A nanobody against the CutA protein of Chlamydiia, edit by edit

The target here is CutA, a divalent-cation tolerance protein, from Chlamydiia. The patch of it considered below poses a mixed chemical problem. Two helices contribute acidic Glu15 and Glu16, basic Lys19, greasy Ile20, aromatic Tyr23 and a polar stretch around Gln75 and Asn76. Beside them, strands offer Tyr43 and Trp45 next to two more acids, Glu50 and Glu54, and loops add Ser13, Ser78, Tyr79 and Gln80. A binder has to satisfy a good deal of negative charge while finding enough nonpolar and aromatic surface to rest against.

The structures and the binding outcomes in this post are all computed; none of them was measured in a laboratory.

The target sequence: MTTFIEVYWTSGSLEEARKISRYLVQERLVACAQIIPWIESVYMWNNQLETAQESKITLKTQLANFEKIKEIILQNCSYQVPEITYVTLDGGNKEYLEWLETSTPNFSSTYIKESI

The starting nanobody: QVQLVESVGGLVQPGDSLRLSCAASGPDSSNIPMAWFRQVPGKEREFVSHITRGGLAFYADSVEGRFTISRDSAKRTVYLQMNTLAPEDTAAYYCAAEGPFGGNPRYARGWDSWGQGTLVTVSS

Predicted complex (target, then binder):
């Protein structure tokens, strides 16, 4: 059974967000990447209150692709520990989910390295 | 600590091409993020290009479309192909590694290892 997920990724810059997202779509690892170009994040880091201006990305894909997507983001983003999380889509309209599935075939990565 | 050696630069005419290389050696020097910066005397180092561990390339606006960064992982070498050179490209070019720290590869302070620099002069 195909499990559809929404992946959340926070990037340190819009340029990085755009470039990695386009690569993921081109490689058919995600069907869609939605980029919120500017967010403000507030969090504690090393006992300091931090504020950061970042980009937030939502990726629509199948669970089977998550580990590969995570690997690509980690290898190409500037953050050492970026947010890369997911939630399961419990449902959706049939035609959209069919498009999501057909747009994200689980192919070997045999040909990906020539595009990078 | 990674050691970086840039190729010899050169004196060229406007419109010419030149290819720089930067060879990395030392522990964990394979497939690392690397960058090119350049510096005109009296100014801070300016970001030129960056290649990620995964091979994704980024460029400064002033060079995009003209310069190409690439990597030969077997030789631990990064290249900067500079096409359509203009007098404004005249600078000392530096290769950097061991970064980017702090999340933004465009800032020189985020890189811990640097080559000695190589001069590229484009005649006016």
């Amino acid at each position: 059974m195909t499990t559809f997920i929404e992946v959340y990724w926070t990037s340190g810059s819009l340029e990085e967000a755009r470039k990695i997202s386009r690569y993921l779509v081109q490689e058919r690892l995600v069907a869609c990447a939605q980029i919120i170009p500017w967010i403000e994040s507030v969090y504690m880091w090393n006992n300091q209150l931090e504020t950061a201006q970042e980009s937030k990305i939502t990726l629509k894909t199948q669970l089977a692709n998550f580990e590969k997507i995570k690997e690509i983001i980690l290898q190409n983003c500037s953050y050492q520990v970026p947010e890369i999380t997911y939630v399961t889509l419990d449902g959706g309209n049939k035609e959209y989910l069919e498009w999501l599935e057909t747009s994200t075939p689980n192919f070997s990565s045999t040909y990906i390295k020539e595009s990078i | 600590q990674v050691q970086l050696v840039e190729s010899v630069g050169g004196l060229v005419q406007p419109g010419d091409s030149l290819r720089l290389s930067c060879a990395a050696s030392g522990p964990d020097s394979s497939n690392i993020p690397m960058a090119w910066f350049r510096q005109v005397p009296g100014k801070e180092r300016e970001f030129v290009s960056h290649i990620t561990r995964g091979g994704l390339a980024f460029y400064a606006d002033s060079v995009e479309g003209r310069f190409t960064i690439s990597r030969d992982s077997a030789k631990r070498t990064v290249y900067l192909q500079m096409n359509t050179l203009a007098p404004e490209d005249t600078a000392a070019y530096y290769c950097a590694a061991e970064g980017p720290f702090g999340g933004n590869p465009r800032y020189a302070r985020g890189w811990d290892s640097w080559g000695q620099g190589t001069l590229v002069t484009v005649s006016s």

Residue numbers simply count along each chain as shown. The edits fall in the binder's three variable loops, CDR1, CDR2 and CDR3. For the starting design, the model could not settle on how the nanobody sits on CutA, so no contact could be assigned to any of its residues.

The first mutant carried three edits in CDR2: Arg53Leu, Gly55Ala and Tyr59Phe. It was predicted to bind worse than the starting design. Arg53Leu traded a positive charge for a greasy side chain, Gly55Ala added a methyl group, and Tyr59Phe removed a hydroxyl. Neither version docked reliably in the model, so there are no contacts to compare. Losing a positive charge may be unhelpful against so acidic a patch, but the three edits came together and none can be singled out. The starting design remained the best so far.

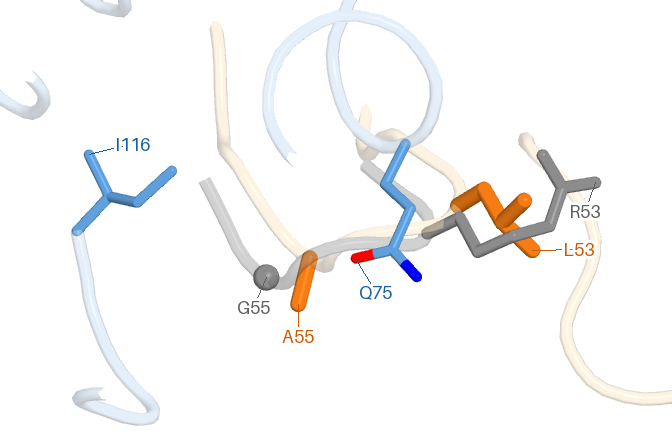
Close-up of Arg53Leu and Gly55Ala near target residues Gln75 and Ile116, with the old side chains in gray, the new ones in orange and the target's residues in blue. In every panel, a dashed line is a polar contact in that particular model; some don't hold up in repeat predictions, and the text doesn't count them.

The next mutant paired Gly54Ala in CDR2 with Tyr107Asp in CDR3. It came out behind in the prediction. The first edit gave a bare glycine a small side chain, and the second replaced a large aromatic residue with a negatively charged one. The docking stayed unsettled before and after. One possible reason is that an extra negative charge suits a glutamate-rich surface poorly, though the glycine edit could equally be responsible. Neither edit was kept.

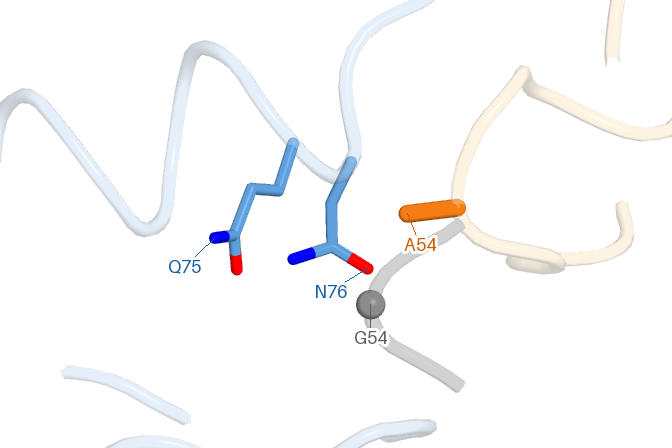
Close-up of Gly54Ala near target residues Gln75 and Asn76.

Another mutant changed three CDR2 positions: Thr52Asp, Gly55Asn and Phe58Tyr. It underperformed the starting design in silico. Thr52Asp introduced a negative charge, Gly55Asn put a polar side chain where there had been none, and Phe58Tyr added a hydroxyl to an aromatic ring. Again the model offered no dependable contacts on either side of the change. The new acid might be repelled by the target's glutamates, but that is a guess from charge alone. The starting design stayed in place.

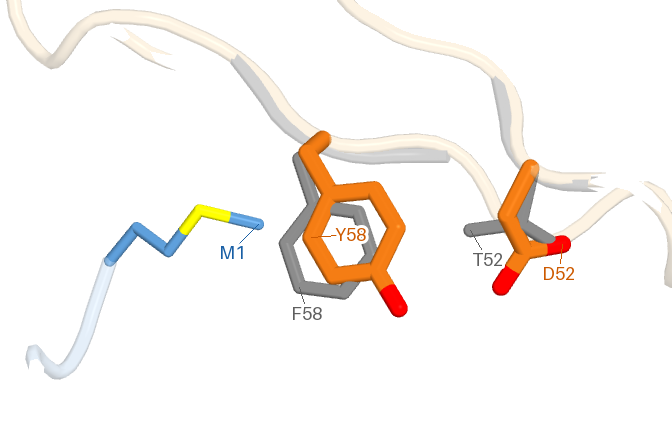
Close-up of Phe58Tyr and Thr52Asp near target residue Met1, with the old binder laid onto the new pose.

A single edit came next, Thr52Ser in CDR2. The mutant was predicted to bind worse. This is a gentle change: serine keeps threonine's hydroxyl and loses only a methyl group. Because the edit stood alone, the predicted loss belongs to it, at least in the starting design. With no reliable docking before or after, however, the contacts do not explain the result. Thr52 was retained.

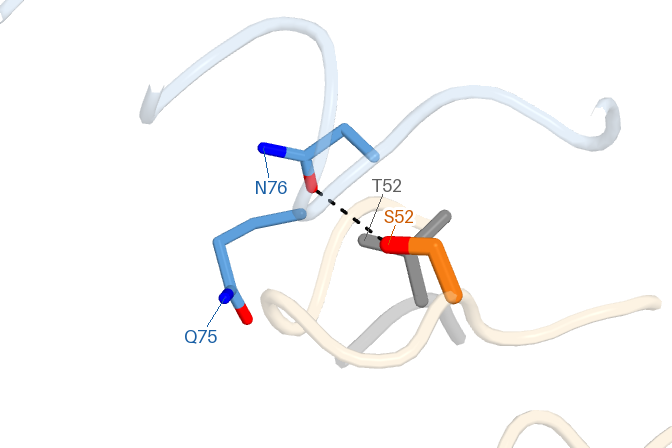
Close-up of Thr52Ser near target residues Gln75 and Asn76.

Gly54Tyr, also in CDR2 and also alone, was a far bigger change, from no side chain at all to a large aromatic one. It is expected to hurt binding. Neither design had a settled position on the target, so it is unclear what the tyrosine would have met there. Its bulk may simply have been hard to accommodate at a position where glycine leaves the loop free and compact. Gly54 stayed.

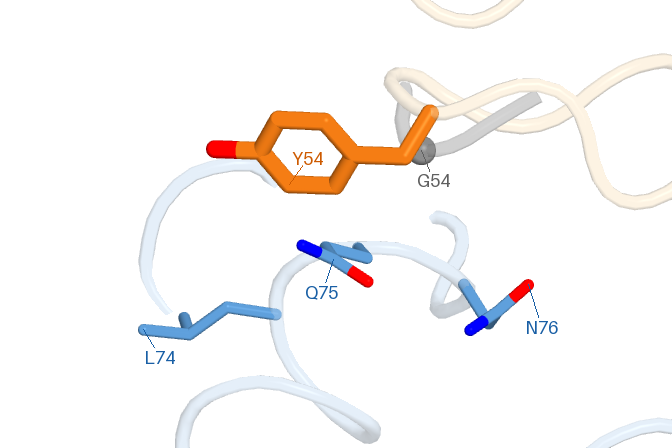
Close-up of Gly54Tyr near target residues Leu74, Gln75 and Asn76, with the old binder laid onto the new pose.

Another mutant combined Gly54Ser and Phe58Gln in CDR2 with Arg106Lys in CDR3. It fell behind the starting design in the prediction. Gly54Ser added a small polar group, Phe58Gln swapped an aromatic ring for a polar chain, and Arg106Lys preserved the positive charge while changing the shape of the group that carries it. No contacts could be assigned with confidence. The loss of aromatic surface at position 58 is one plausible cost, but the edits were not tested separately. None was carried forward.

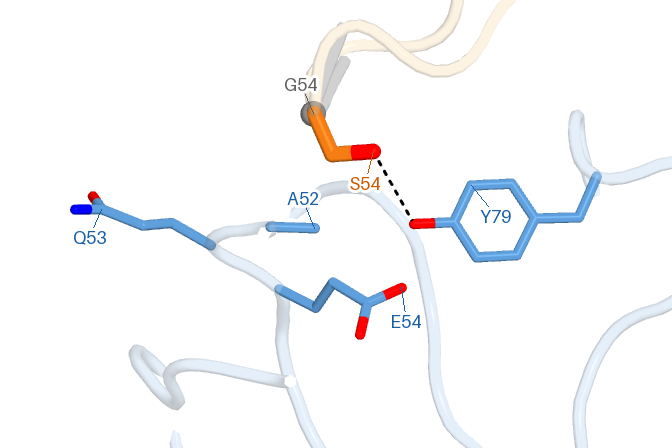
Close-up of Gly54Ser near target residues Ala52, Gln53, Glu54 and Tyr79, with the old binder laid onto the new pose.

The following mutant held two CDR2 edits, Gly55Ile and Phe58His. It was predicted to bind worse than the starting design. Gly55Ile placed a bulky, branched side chain on a glycine, and Phe58His replaced a greasy ring with a smaller, more polar one. The docking was uncertain in both versions, so the contacts say nothing about the cause. Added bulk at position 55 may have been unwelcome, with the histidine an equally open suspect. The starting design was still the best so far.

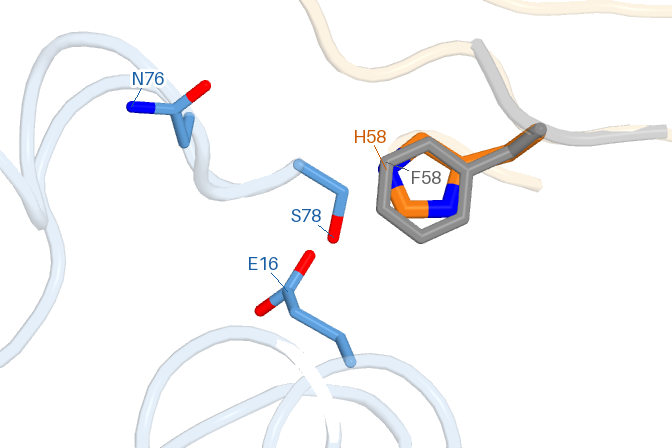
Close-up of Phe58His near target residues Glu16, Asn76 and Ser78, with the old binder laid onto the new pose.

Leu56Phe in CDR2 was then joined with Phe101Arg in CDR3. This mutant outperformed the starting design in silico by a wide margin. The model now placed the nanobody on the target, with Phe56 lying against Lys19, Ile20, Tyr23 and Asn76. Arg101 made no lasting contact. A flat aromatic ring offers more surface than leucine to a mostly helical patch containing a greasy residue and a tyrosine, which may account for much of the gain, although the pair was not split. Both edits were carried forward as the best design so far.

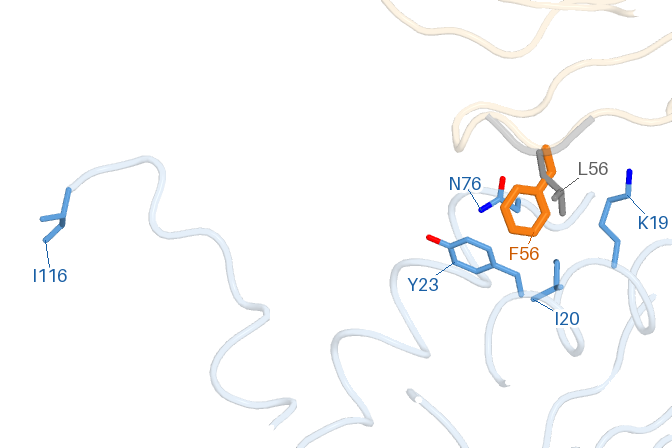
Close-up of Leu56Phe near target residues Lys19, Ile20, Tyr23, Asn76 and Ile116.

The next mutant brought Phe56Leu and Ala57Thr in CDR2 together with Pro100Ile in CDR3. It is predicted to bind far worse than the best design so far. Before the change, Phe56 covered its helical patch, the backbone of Ala57 hydrogen-bonded to Lys19, and Pro100 rested against Ser78. Afterward the docking was no longer reliable and all three contacts were lost. Giving up the aromatic ring is a likely contributor, but this mutant cannot separate it from the other two edits. The best design was unchanged.

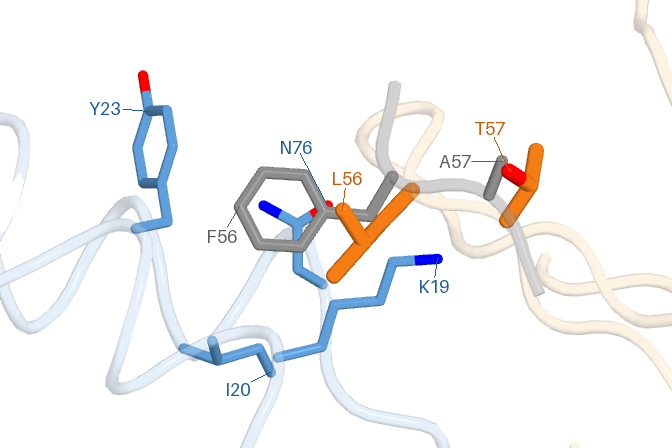
Close-up of Phe56Leu and Ala57Thr near target residues Lys19, Ile20, Tyr23 and Asn76.

Phe56Leu appeared again, this time with Glu98Gly and Gly102Arg in CDR3. The mutant came out far behind in the prediction. Glu98 and Gly102 had made no dependable contact with CutA, whereas Phe56 had sat against Lys19, Ile20, Tyr23 and Asn76. The model lost its hold on the docking once more. Since only position 56 had a contact to lose, the smaller, non-aromatic leucine is the simplest suspect, though not a proven one. None of the three edits was kept.

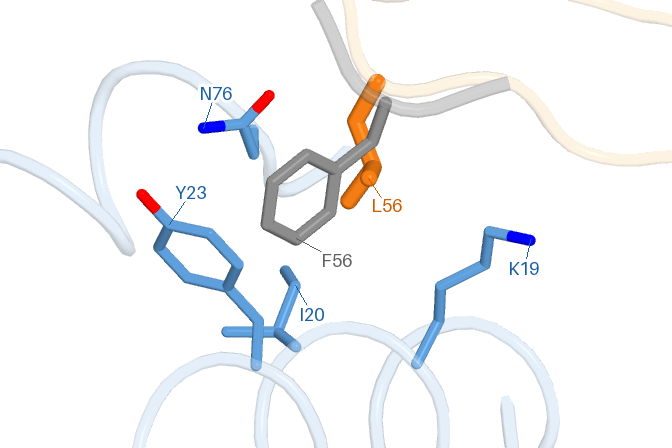
Close-up of Phe56Leu near target residues Lys19, Ile20, Tyr23 and Asn76.

Another mutant carried Phe56Thr and Ala57Gln in CDR2 and Arg106Ile in CDR3. It is expected to hurt binding severely. Phe56 gave way to a small polar residue, Ala57 had been using its backbone to hydrogen-bond Lys19, and Arg106 had formed a salt bridge with the target's Glu15. No trustworthy docking remained. Isoleucine carries no charge and cannot replace that salt bridge, which may be part of the loss, alongside the missing ring. The best design so far stood.

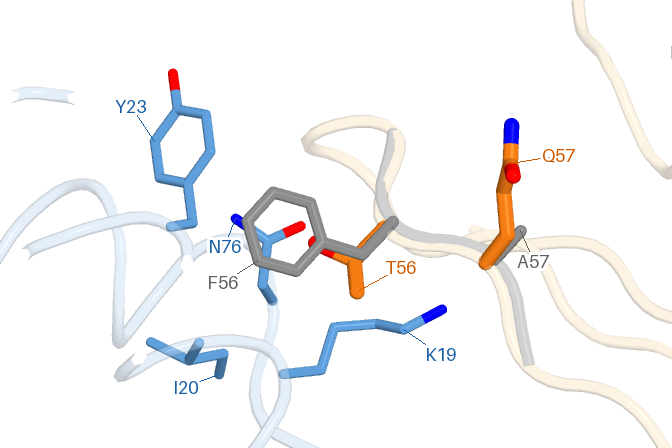
Close-up of Phe56Thr and Ala57Gln near target residues Lys19, Ile20, Tyr23 and Asn76, with the mutant laid onto the earlier design's pose.

His50Arg in CDR2 was combined with Pro100Ile and Gly102Arg in CDR3. This mutant was predicted to bind better than the best design so far. The nanobody shifted on the target. Arg50 gained a salt bridge with Glu16, and Arg102 gained one with Glu54 while lying against Tyr43, Ala52 and Tyr79. Ile100 paired backbone to backbone with Ser78 and Gln80 and rested on Ser78 and Tyr79. Arg101, idle before, now reached Trp45 and formed a salt bridge with Glu50, and the backbone of Glu98 hydrogen-bonded to Gln80. Positive charge meeting glutamates is a reasonable explanation, shared among the edits. All three were carried forward.

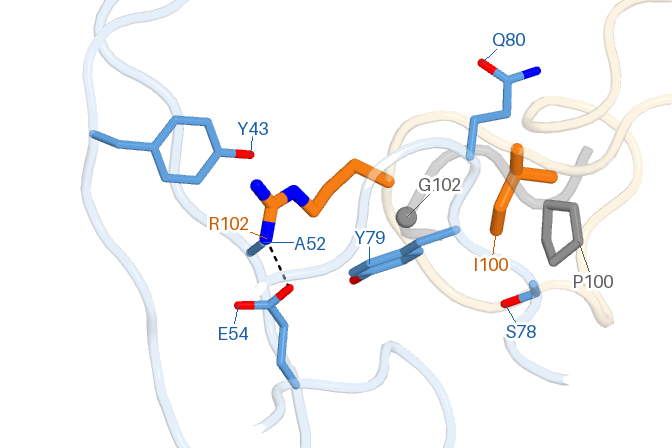
Close-up of Gly102Arg and Pro100Ile near target residues Tyr43, Ala52, Glu54, Ser78, Tyr79 and Gln80, with the old binder laid onto the new pose.

The next mutant had Phe56Leu in CDR2 with Arg101Phe and Arg102Gly in CDR3. It underperformed the best design so far by a large margin in silico. Here the docking held, so the losses can be read. Leu56 kept Lys19 and Asn76 but let go of Ile20 and Tyr23. Phe101 lay against Tyr43, Trp45 and Tyr79, yet the salt bridge with Glu50 was gone, as was the one between Arg102 and Glu54. Gly102 kept only a backbone hydrogen bond to Tyr79, and Ile100 lost its contacts with Ser78. Leaving two glutamates without their positive partners probably cost more than the new aromatic contact returned. No edit was kept.

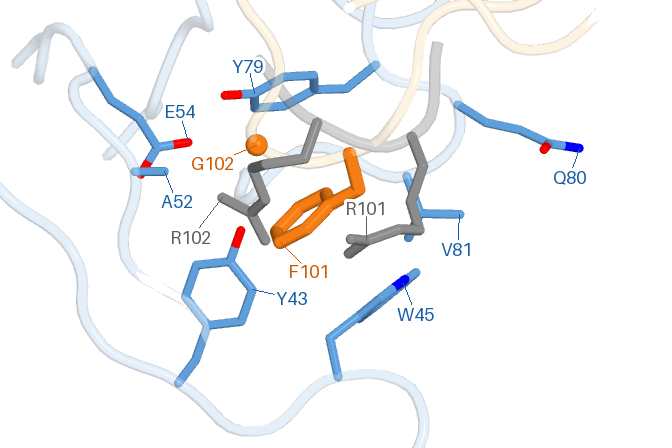
Close-up of Arg101Phe and Arg102Gly near target residues Tyr43, Trp45, Ala52, Glu54, Tyr79, Gln80 and Val81.

Phe56Tyr in CDR2 was paired with Gly103Arg in CDR3. The mutant was predicted to bind far worse. Tyrosine keeps the aromatic ring and adds a hydroxyl, while Gly103Arg put a long charged side chain on a glycine whose backbone had hydrogen-bonded to Tyr79. The model could no longer dock the pair with any certainty. The added polar group at 56 may fit poorly in a spot that phenylalanine filled, but the bulk at 103 could be just as much to blame. The best design so far was untouched.

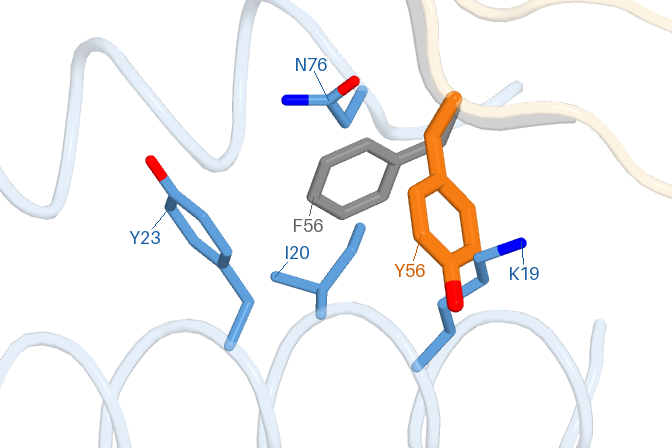
Close-up of Phe56Tyr near target residues Lys19, Ile20, Tyr23 and Asn76, with the mutant laid onto the earlier design's pose.

Glu98Gly in CDR3 was then tested alone. It came out ahead in the prediction. The visible contacts do not explain why: the backbone hydrogen bond from Glu98 to Gln80 was no longer dependable with Gly98, which on its own would look like a loss. A possible reason is charge, since removing an acid from the binder could ease repulsion from the target's glutamates. As a lone edit, it earns the whole predicted gain, and it was carried forward.

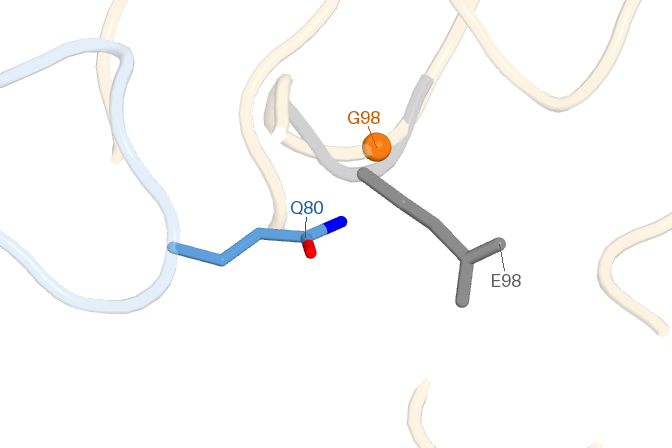
Close-up of Glu98Gly near target residue Gln80.

Ser30Gly in CDR1, Thr52Ser in CDR2 and Tyr107Asp in CDR3 were introduced together. This mutant is predicted to bind better than the best design so far. Ser52 kept what Thr52 had, a hydrogen bond to Asn76 and contact with that same residue, as expected of a side chain that retains its hydroxyl. Positions 30 and 107 made no lasting contact before or after, and elsewhere Asp112 lost a hydrogen bond to Gln80. The contacts therefore leave the gain unexplained, and it cannot be divided among the edits. All three were carried forward.

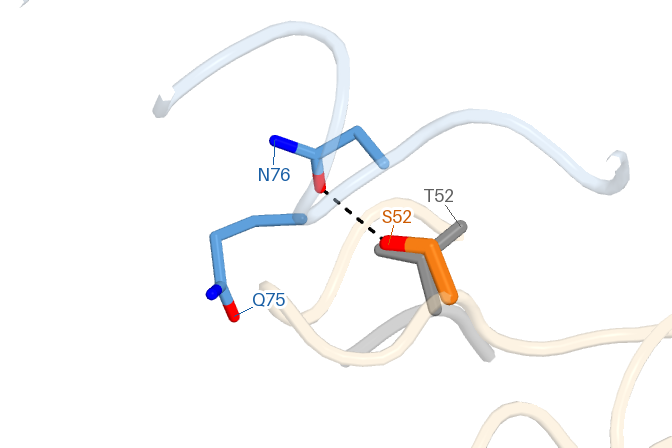
Close-up of Thr52Ser near target residues Gln75 and Asn76.

A further mutant combined Gly55Pro in CDR2 with Gly98Ser and Gly103Tyr in CDR3. It fell far behind the best design so far in the prediction. Position 55 had only a faint contact with Asn76, and proline left it much the same. Gly98 and Gly103 had used their backbones to hydrogen-bond Gln80 and Tyr79, and both bonds disappeared; Tyr103 merely grazed Tyr79. Ile100 also lost its contacts with Ser78 and Tyr79. Phe56 gained a backbone hydrogen bond to Asn76 and Arg101 a contact with Tyr79, too little to compensate. Bulkier residues in place of CDR3 glycines may have disturbed the loop, though the edits were not separated. None was kept.

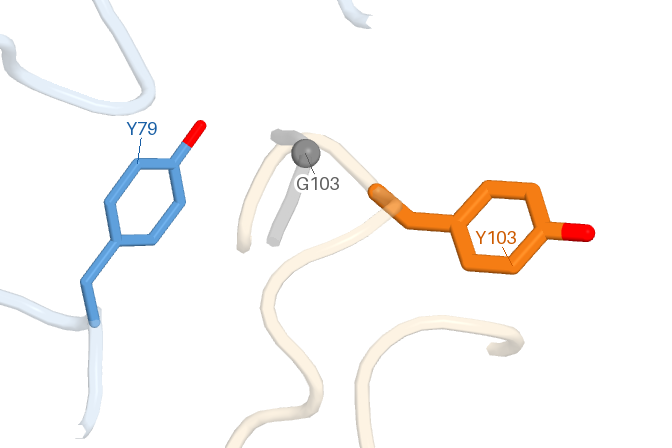
Close-up of Gly103Tyr near target residue Tyr79.

That was the last mutant, so the overall best is the design that carried Ser30Gly, His50Arg, Thr52Ser, Leu56Phe, Glu98Gly, Pro100Ile, Phe101Arg, Gly102Arg and Tyr107Asp. It is predicted to bind far better than the starting design, and the model places it on the target with confidence.

The best design: QVQLVESVGGLVQPGDSLRLSCAASGPDSGNIPMAWFRQVPGKEREFVSRISRGGFAFYADSVEGRFTISRDSAKRTVYLQMNTLAPEDTAAYYCAAGGIRRGNPRDARGWDSWGQGTLVTVSS

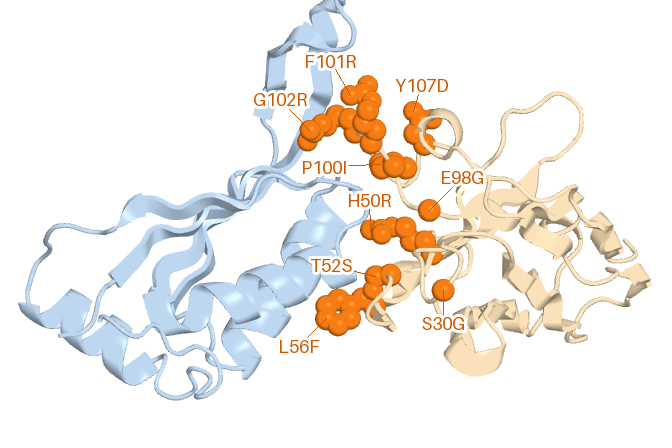
The whole complex of the best design, with the target in pale blue, the binder in pale orange and the side chains that differ from the start shown as orange spheres.

What does this target want from a binder? The predictions favor a greasy, aromatic anchor in CDR2 and positive charge spread around it. At position 56, phenylalanine covers Lys19, Ile20, Tyr23 and Asn76. Leucine, threonine and tyrosine there all coincided with large predicted losses, always alongside other edits. Phe58 adds aromatic surface against Glu15, Glu16 and Lys19. Its replacements also did worse, but in mixed company and before the docking was settled.

Arginines answer the acids: Arg50 pairs with Glu16, Arg101 with Glu50, Arg102 with Glu54 and Arg106 with Glu15. The predictions advise against giving these up for neutral side chains, even aromatic ones. At position 100, isoleucine suits Ser78 and Tyr79 in the best design, although the same residue appeared in a mutant that fared badly when Phe56 was missing. At position 52, a small hydroxyl-bearing residue serves Asn76; the choice between threonine and serine seems to depend on the rest of the design.

Several positions work through their backbones: Arg53 and Gly54 toward Gln75, Ala57 toward Lys19, Gly98 toward Gln80 and Gly103 toward Tyr79. Small residues look safest at 54, 57, 98 and 103, where every larger replacement for the residue in the best design so far came with a predicted loss, though only Gly54Tyr was tried alone. At 98, the predictions clearly prefer glycine to glutamate. Negative charge near the glutamates deserves caution, but not a ban: Tyr107Asp was part of one mutant that did worse and another that did better.